Edits to a minibinder against Fulvivirga acyl carrier protein

The target is acyl carrier protein from Fulvivirga.

Target sequence: MEVENTRQIIQVLKRLIASEQNLALENIQDHNSFFDLGLDSISAVYLMELAENELNIKLTPLDFWDYPTIAQFAEYIFNQNFKR

Starting binder sequence: SEEERRLAERLERALGILLRMLARAASDEEADAIIPLGRGLFAELRALDPDAARRAFARFQAVAEERRRQ

All structures and all effects on binding described here come from computation, not experiment.

1. R24P edits the binder's first helix and I34V its second. The starting design has no reliable pose, so neither Arg24 nor Ile34 has an identifiable partner. The pair is predicted to be harmful, and the start remains the current lead. The placement is still uncertain; proline, which lacks a backbone NH, may disturb the helix.

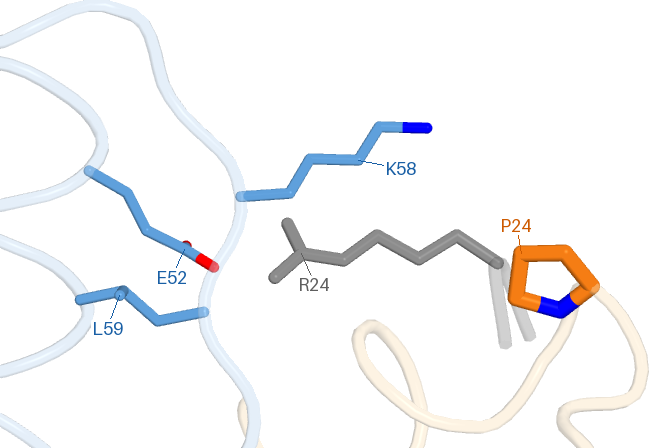
R24P near target Glu52, Lys58 and Leu59, with the old side chain gray, the new one orange and target residues blue. Only one of the repeated predictions is pictured each time, with dashes for its possible hydrogen bonds; the text goes by what most predictions agree on, which may be fewer bonds.

2. R20Q and R24N replace two first-helix arginines, again without known contacts, with neutral amides. Binding is predicted to weaken. No dependable pose emerges, though giving up positive charge plausibly costs something against an acidic target.

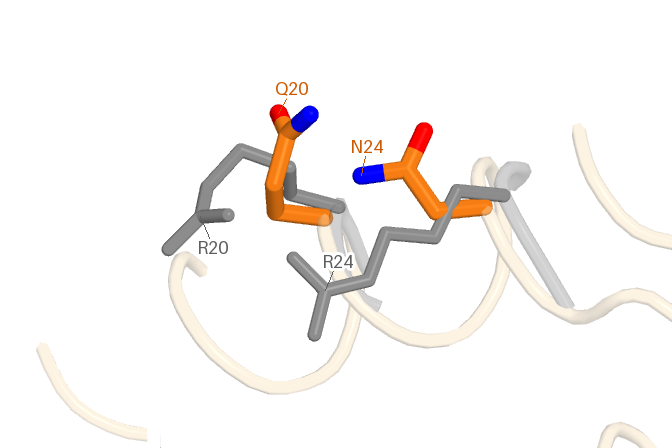
R24N and R20Q, with the old binder laid onto the new pose and no target residue close enough to draw.

3. R10L and I17R change the first helix and A33V the second, all at positions with undefined partners. This variant is predicted to be harmful. Its placement is unresolved too, so contacts cannot explain the result.

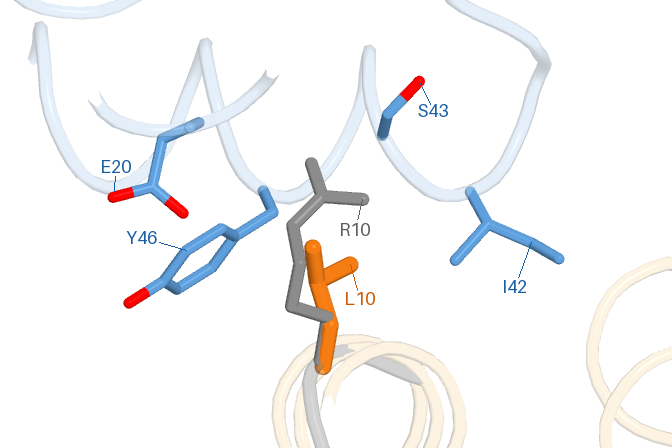
R10L with target Glu20, Ile42, Ser43 and Tyr46, the old binder laid onto the new pose.

4. I34T puts a smaller, more polar residue in place of Ile34, which has no established partner. The edit is predicted to be helpful and becomes the current lead. The binder now has a credible pose, with Thr34 against target Pro61. Threonine may fit here more easily than isoleucine, though that contact hardly explains the whole change.

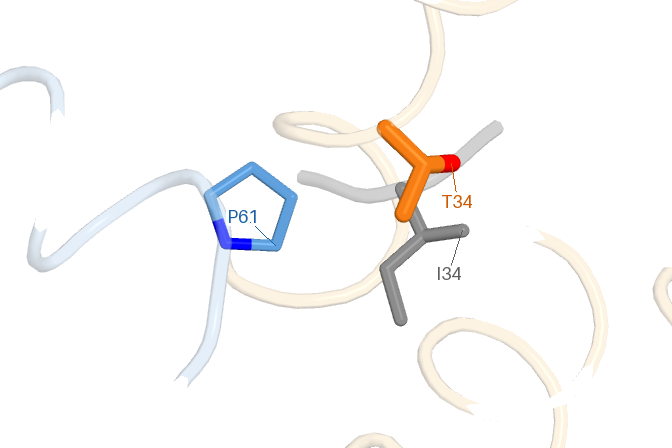
I34T beside target Pro61.

5. I17R and E29I reverse the character of two binder residues. Ile17 rests on target Val45, Tyr46 and Glu49, while Glu29 lies against target Leu62. The variant is predicted to weaken binding greatly, and the pose becomes unreliable. Placing a charge on a largely hydrophobic patch is a likely cause, but the two edits are not separated.

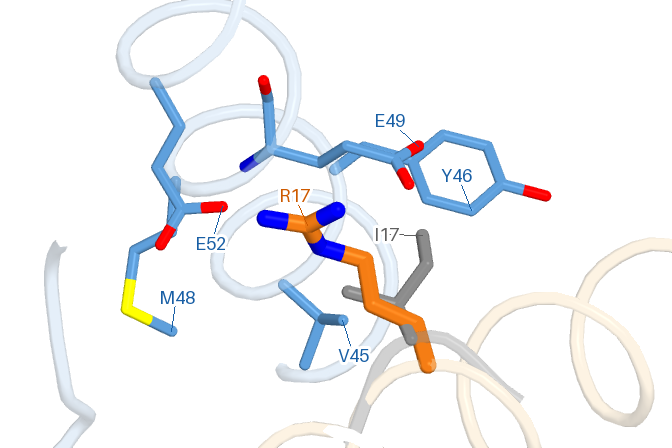
I17R with target Val45, Tyr46, Met48, Glu49 and Glu52, the variant laid onto the earlier design's pose.

6. R20K and M21K place two lysines in the first helix. Arg20 forms a salt bridge with target Glu49, and Met21 sits on target Met48 and Pro61. The predicted effect is harmful. Lys20 keeps the bridge. Lys21 retains Met48 but leaves Pro61, pairing with target Glu52 and hydrogen bonding to the backbone of target Leu59. Binder Arg24 loses those same two interactions, so the lysine seems to displace a neighbor while sacrificing hydrophobic contact.

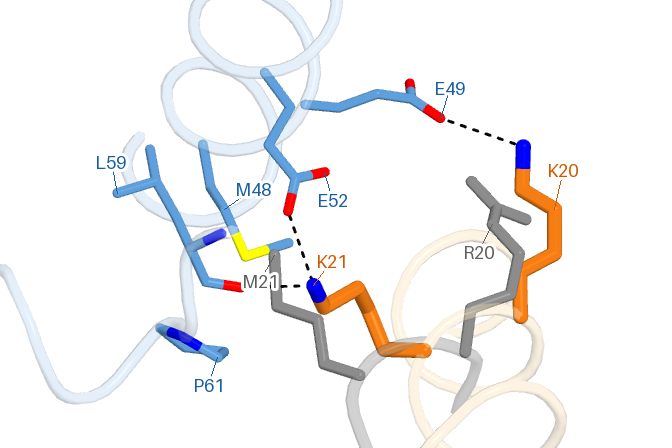
M21K and R20K with target Met48, Glu49, Glu52, Leu59 and Pro61.

7. L37I alters a second-helix leucine that touches target Ser41, Pro61 and Trp65, and A62R alters a third-helix alanine with no stable target contact. Together they are predicted to be very harmful, leaving no trustworthy pose. Isoleucine branches closer to the backbone and may fit this surface poorly, although Arg62 could also disturb the binder.

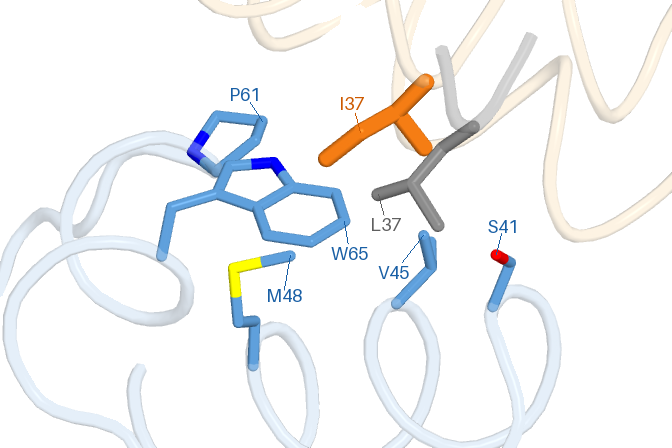
L37I among target Ser41, Val45, Met48, Pro61 and Trp65.

8. E29R and P36D both fall in the second helix, where Glu29 touches target Leu62 and Pro36 has no regular partner. The pair is predicted to strengthen binding greatly, and both edits join the current lead. Arg29 still lies on Leu62, Asp36 stays off the interface, and binder Leu37 shifts from target Trp65 to Val45. These contacts do not account for the gain. Arginine may suit the acidic target better, and removing proline may steady the helix, but neither edit is tested alone.

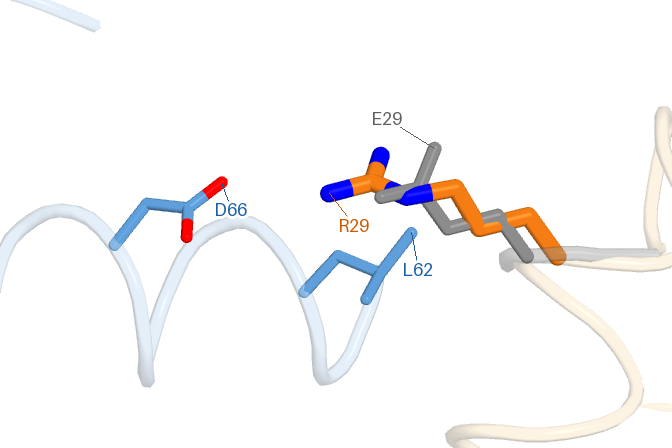
E29R with target Leu62 and Asp66.

9. M21F, L41F and A56H introduce a ring into each helix. Met21 contacts target Met48 and Pro61, Leu41 only grazes target Ser41 and Ile42, and Ala56 has no steady partner. Binding is predicted to weaken. Phe21 adds contact with target Glu52, and Phe41 covers target Ser41, Ile42 and Val45, but binder Ala14 and Leu37 lose Val45. The added bulk may unsettle the existing packing.

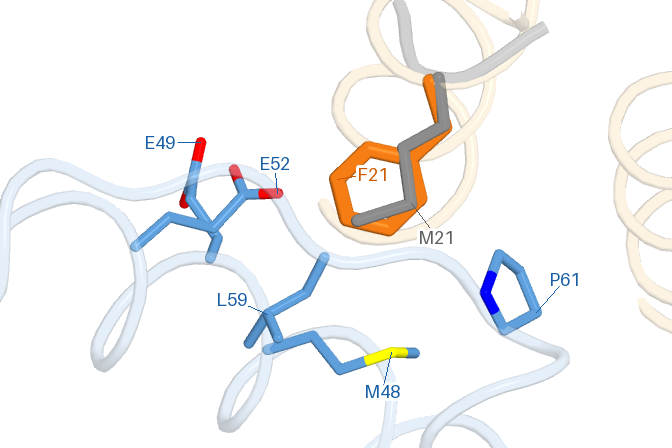
M21F with target Met48, Glu49, Glu52, Leu59 and Pro61.

10. L41F alone enlarges the leucine that brushes target Ser41 and Ile42. It is predicted to be harmless but brings no clear gain, so the current lead stands. Phe41 rests on both residues and on target Val45, while binder Arg10 gains a salt bridge to target Asp40 and a hydrogen bond to Ser43. Extra contacts evidently need not improve the prediction, and the previous variant's loss probably involves M21F or A56H.

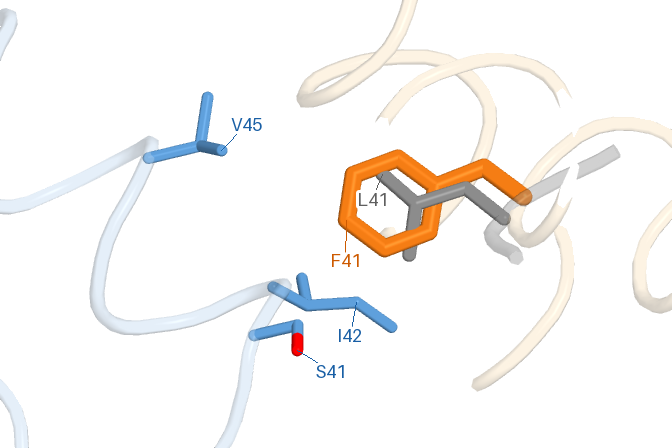
L41F with target Ser41, Ile42 and Val45.

11. R13P changes an arginine lying on target Tyr46, while R29S and A33I change residues that touch target Leu62. The variant is predicted to be strongly harmful. Pro13 still meets Tyr46, and Ile33 spreads across target Pro61, Leu62 and Trp65, but Ser29 scarcely reaches Leu62. A proline within the first helix and the shortened side chain at 29 are both plausible causes.

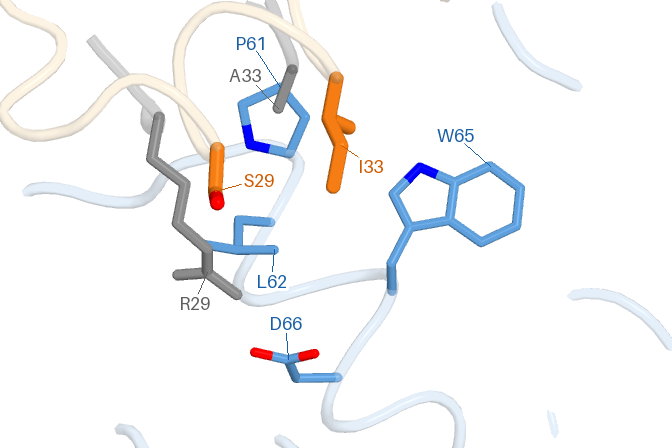
A33I and R29S with target Pro61, Leu62, Trp65 and Asp66.

12. E9R reverses the charge of a first-helix residue with no lasting target contact. The edit is predicted to be harmless, with essentially no change, and is not kept. Arg9 merely skims target Tyr46, suggesting that added positive charge does little at the edge of the interface.

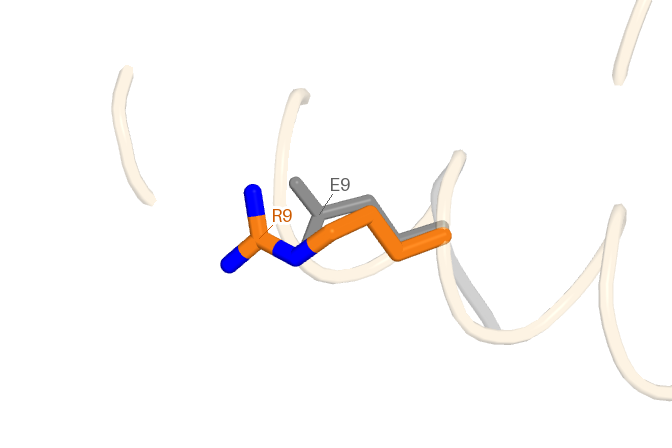
E9R, with no target residue close enough to draw.

13. R10N, R13K and R29L replace three binder arginines. Arg10 touches target Ile42 and hydrogen bonds through its backbone to target Tyr46, Arg13 lies on Tyr46, and Arg29 on target Leu62. Binding is predicted to weaken sharply. Asn10 keeps the backbone bond but loses Ile42, while Lys13 and Leu29 keep their partners. Arginine's reach or charge may matter, though no single position can be blamed.

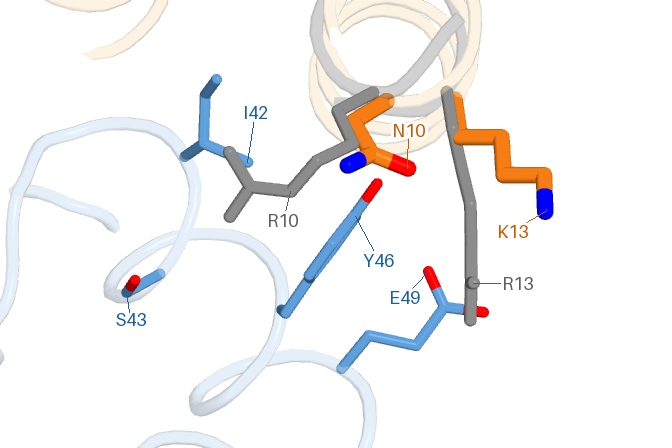
R10N and R13K with target Ile42, Ser43, Tyr46 and Glu49.

14. G16T and G38A replace helical glycines that have no consistent target contact, and L41F again enlarges the leucine grazing target Ser41 and Ile42. The combination is predicted to be helpful, and all three edits enter the current lead. Phe41 and Arg10 gain the same contacts as with L41F alone, while Thr16 and Ala38 stay off the target. Since L41F alone is neutral, the gain appears to need one or both glycine replacements, perhaps because they stiffen the helices.

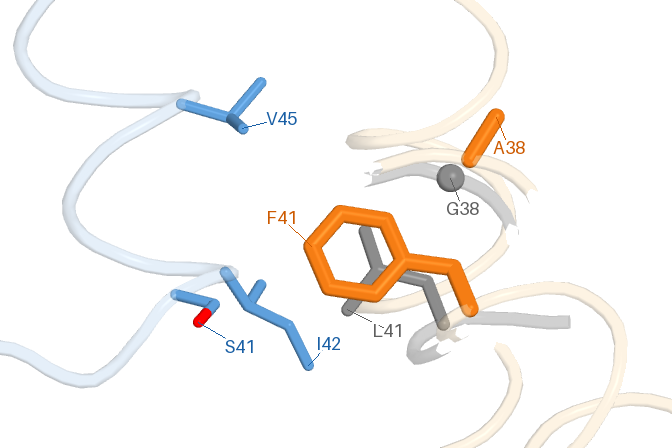
L41F and G38A with target Ser41, Ile42 and Val45.

15. E9D shortens a residue that now brushes target Tyr46, A14V enlarges one resting on target Val45, and R29A trims the arginine on target Leu62. The predicted effect is very harmful. Asp9 and Ala29 have no stable target contact, and although Val14 keeps Val45, binder Phe41 loses it. Crowding around Val45 and loss of the Leu62 contact could each contribute.

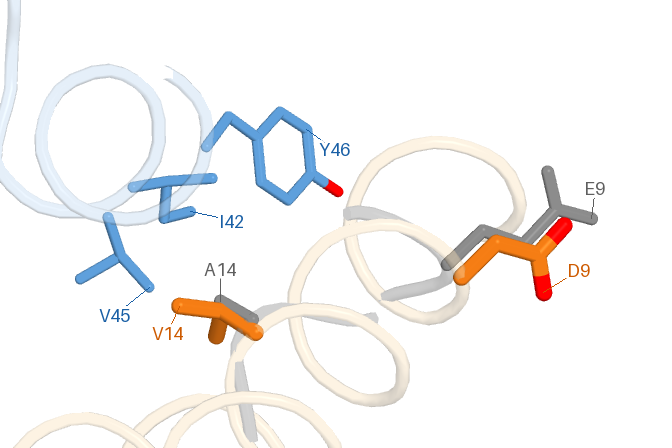
A14V and E9D with target Ile42, Val45 and Tyr46.

16. R10K, R29L and E30H edit both ends of the interface. Arg10 engages target Asp40, Ile42, Ser43 and Tyr46, Arg29 touches target Leu62, and Glu30 touches target Thr60. The variant is predicted to weaken binding substantially. Leu29 keeps Leu62 and His30 meets both Thr60 and Leu62, but Lys10 retains only the backbone bond to Tyr46. Lysine seems unable to reproduce the interactions of arginine's broad guanidinium group, though R29L, shared with variant 13, may also be costly.

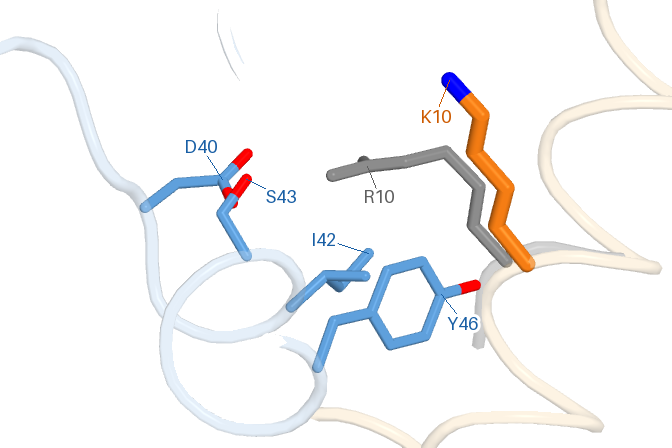
R10K with target Asp40, Ile42, Ser43 and Tyr46.

17. R13H, I17Y and R20H run along one face of the first helix. Arg13 lies on target Tyr46, Ile17 on target Val45, Tyr46 and Glu49, and Arg20 bridges target Glu49 and Glu52. The set is predicted to be highly harmful. His13 hydrogen bonds to Glu49 and Tyr17 to Glu52, but His20 loses steady contact. Binder Arg10 also releases target Asp40 and Ser43, and binder Met21 leaves target Met48. The new hydrogen bonds apparently cannot make up for the lost salt bridges and altered packing.

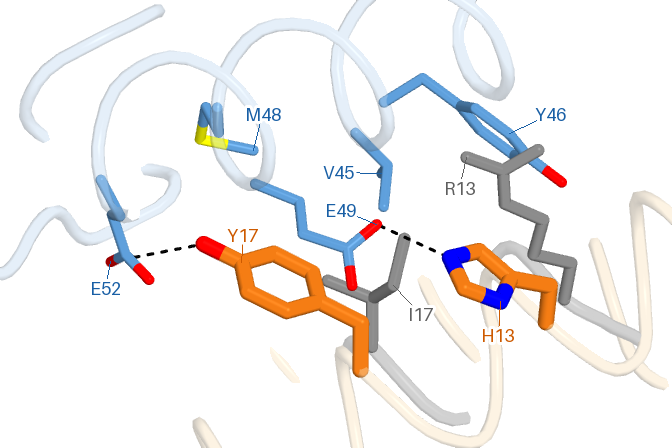
I17Y and R13H with target Val45, Tyr46, Met48, Glu49 and Glu52.

18. I17L and R24K are chemically conservative edits. Ile17 covers target Val45, Tyr46 and Glu49, while Arg24 pairs with target Glu52, lies against Lys58 and hydrogen bonds to the Leu59 backbone. Binding is predicted to weaken greatly, and the pose is no longer reliable. Hydrophobicity and charge are both preserved, so exact side-chain shape probably matters at one or both positions.

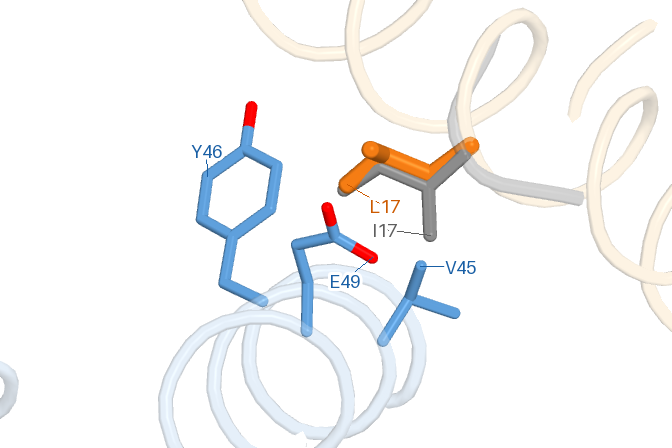
I17L with target Val45, Tyr46 and Glu49.

The best design is variant 14, which carries G16T, E29R, I34T, P36D, G38A and L41F. It has a confidently modelled interface and is predicted to bind far better than the start.

Final binder sequence: SEEERRLAERLERALTILLRMLARAASDREADATIDLARGFFAELRALDPDAARRAFARFQAVAEERRRQ

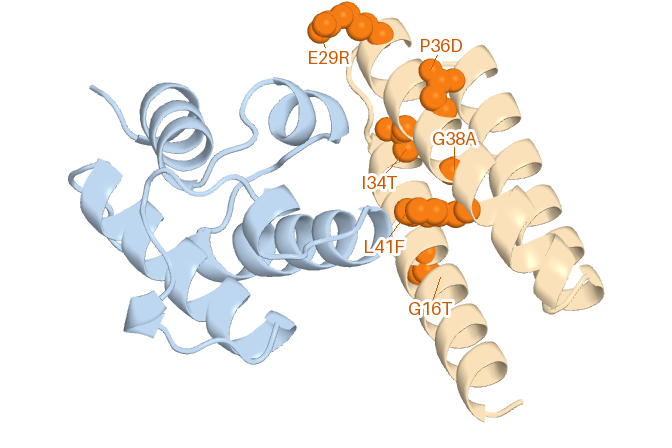
The final complex, with the target pale blue, the binder pale orange and side chains that differ from the start as orange spheres.

The predictions favor a closely fitted hydrophobic center. On the binder's first helix, Leu11 meets target Ile42, Ala14, Ile17 and Leu18 gather around target Val45, and Met21 covers target Met48 and Pro61. On the second, Ala33 meets target Leu62, Leu37 rests on target Pro61 and Trp65, and Phe41 lies over target Ser41, Ile42 and Val45, where leucine does about as well.

Around that center, the predictions favor arginines: binder Arg10 for target Asp40 and Ser43, Arg13 for Tyr46, Arg20 for Glu49 and Glu52, Arg24 for Glu52 and the Leu59 backbone, and Arg29 for Leu62. Threonine is preferred to isoleucine at binder position 34, although it has no steady contact in the final model. Removing proline and glycine from the helices also accompanies predicted gains.

The changes to avoid are new helical prolines, charge or extra bulk at binder positions 17 and 21, and swaps such as lysine for an interface arginine or leucine for isoleucine and the reverse. Most of this evidence comes from combined edits, so the individual preferences remain inferences.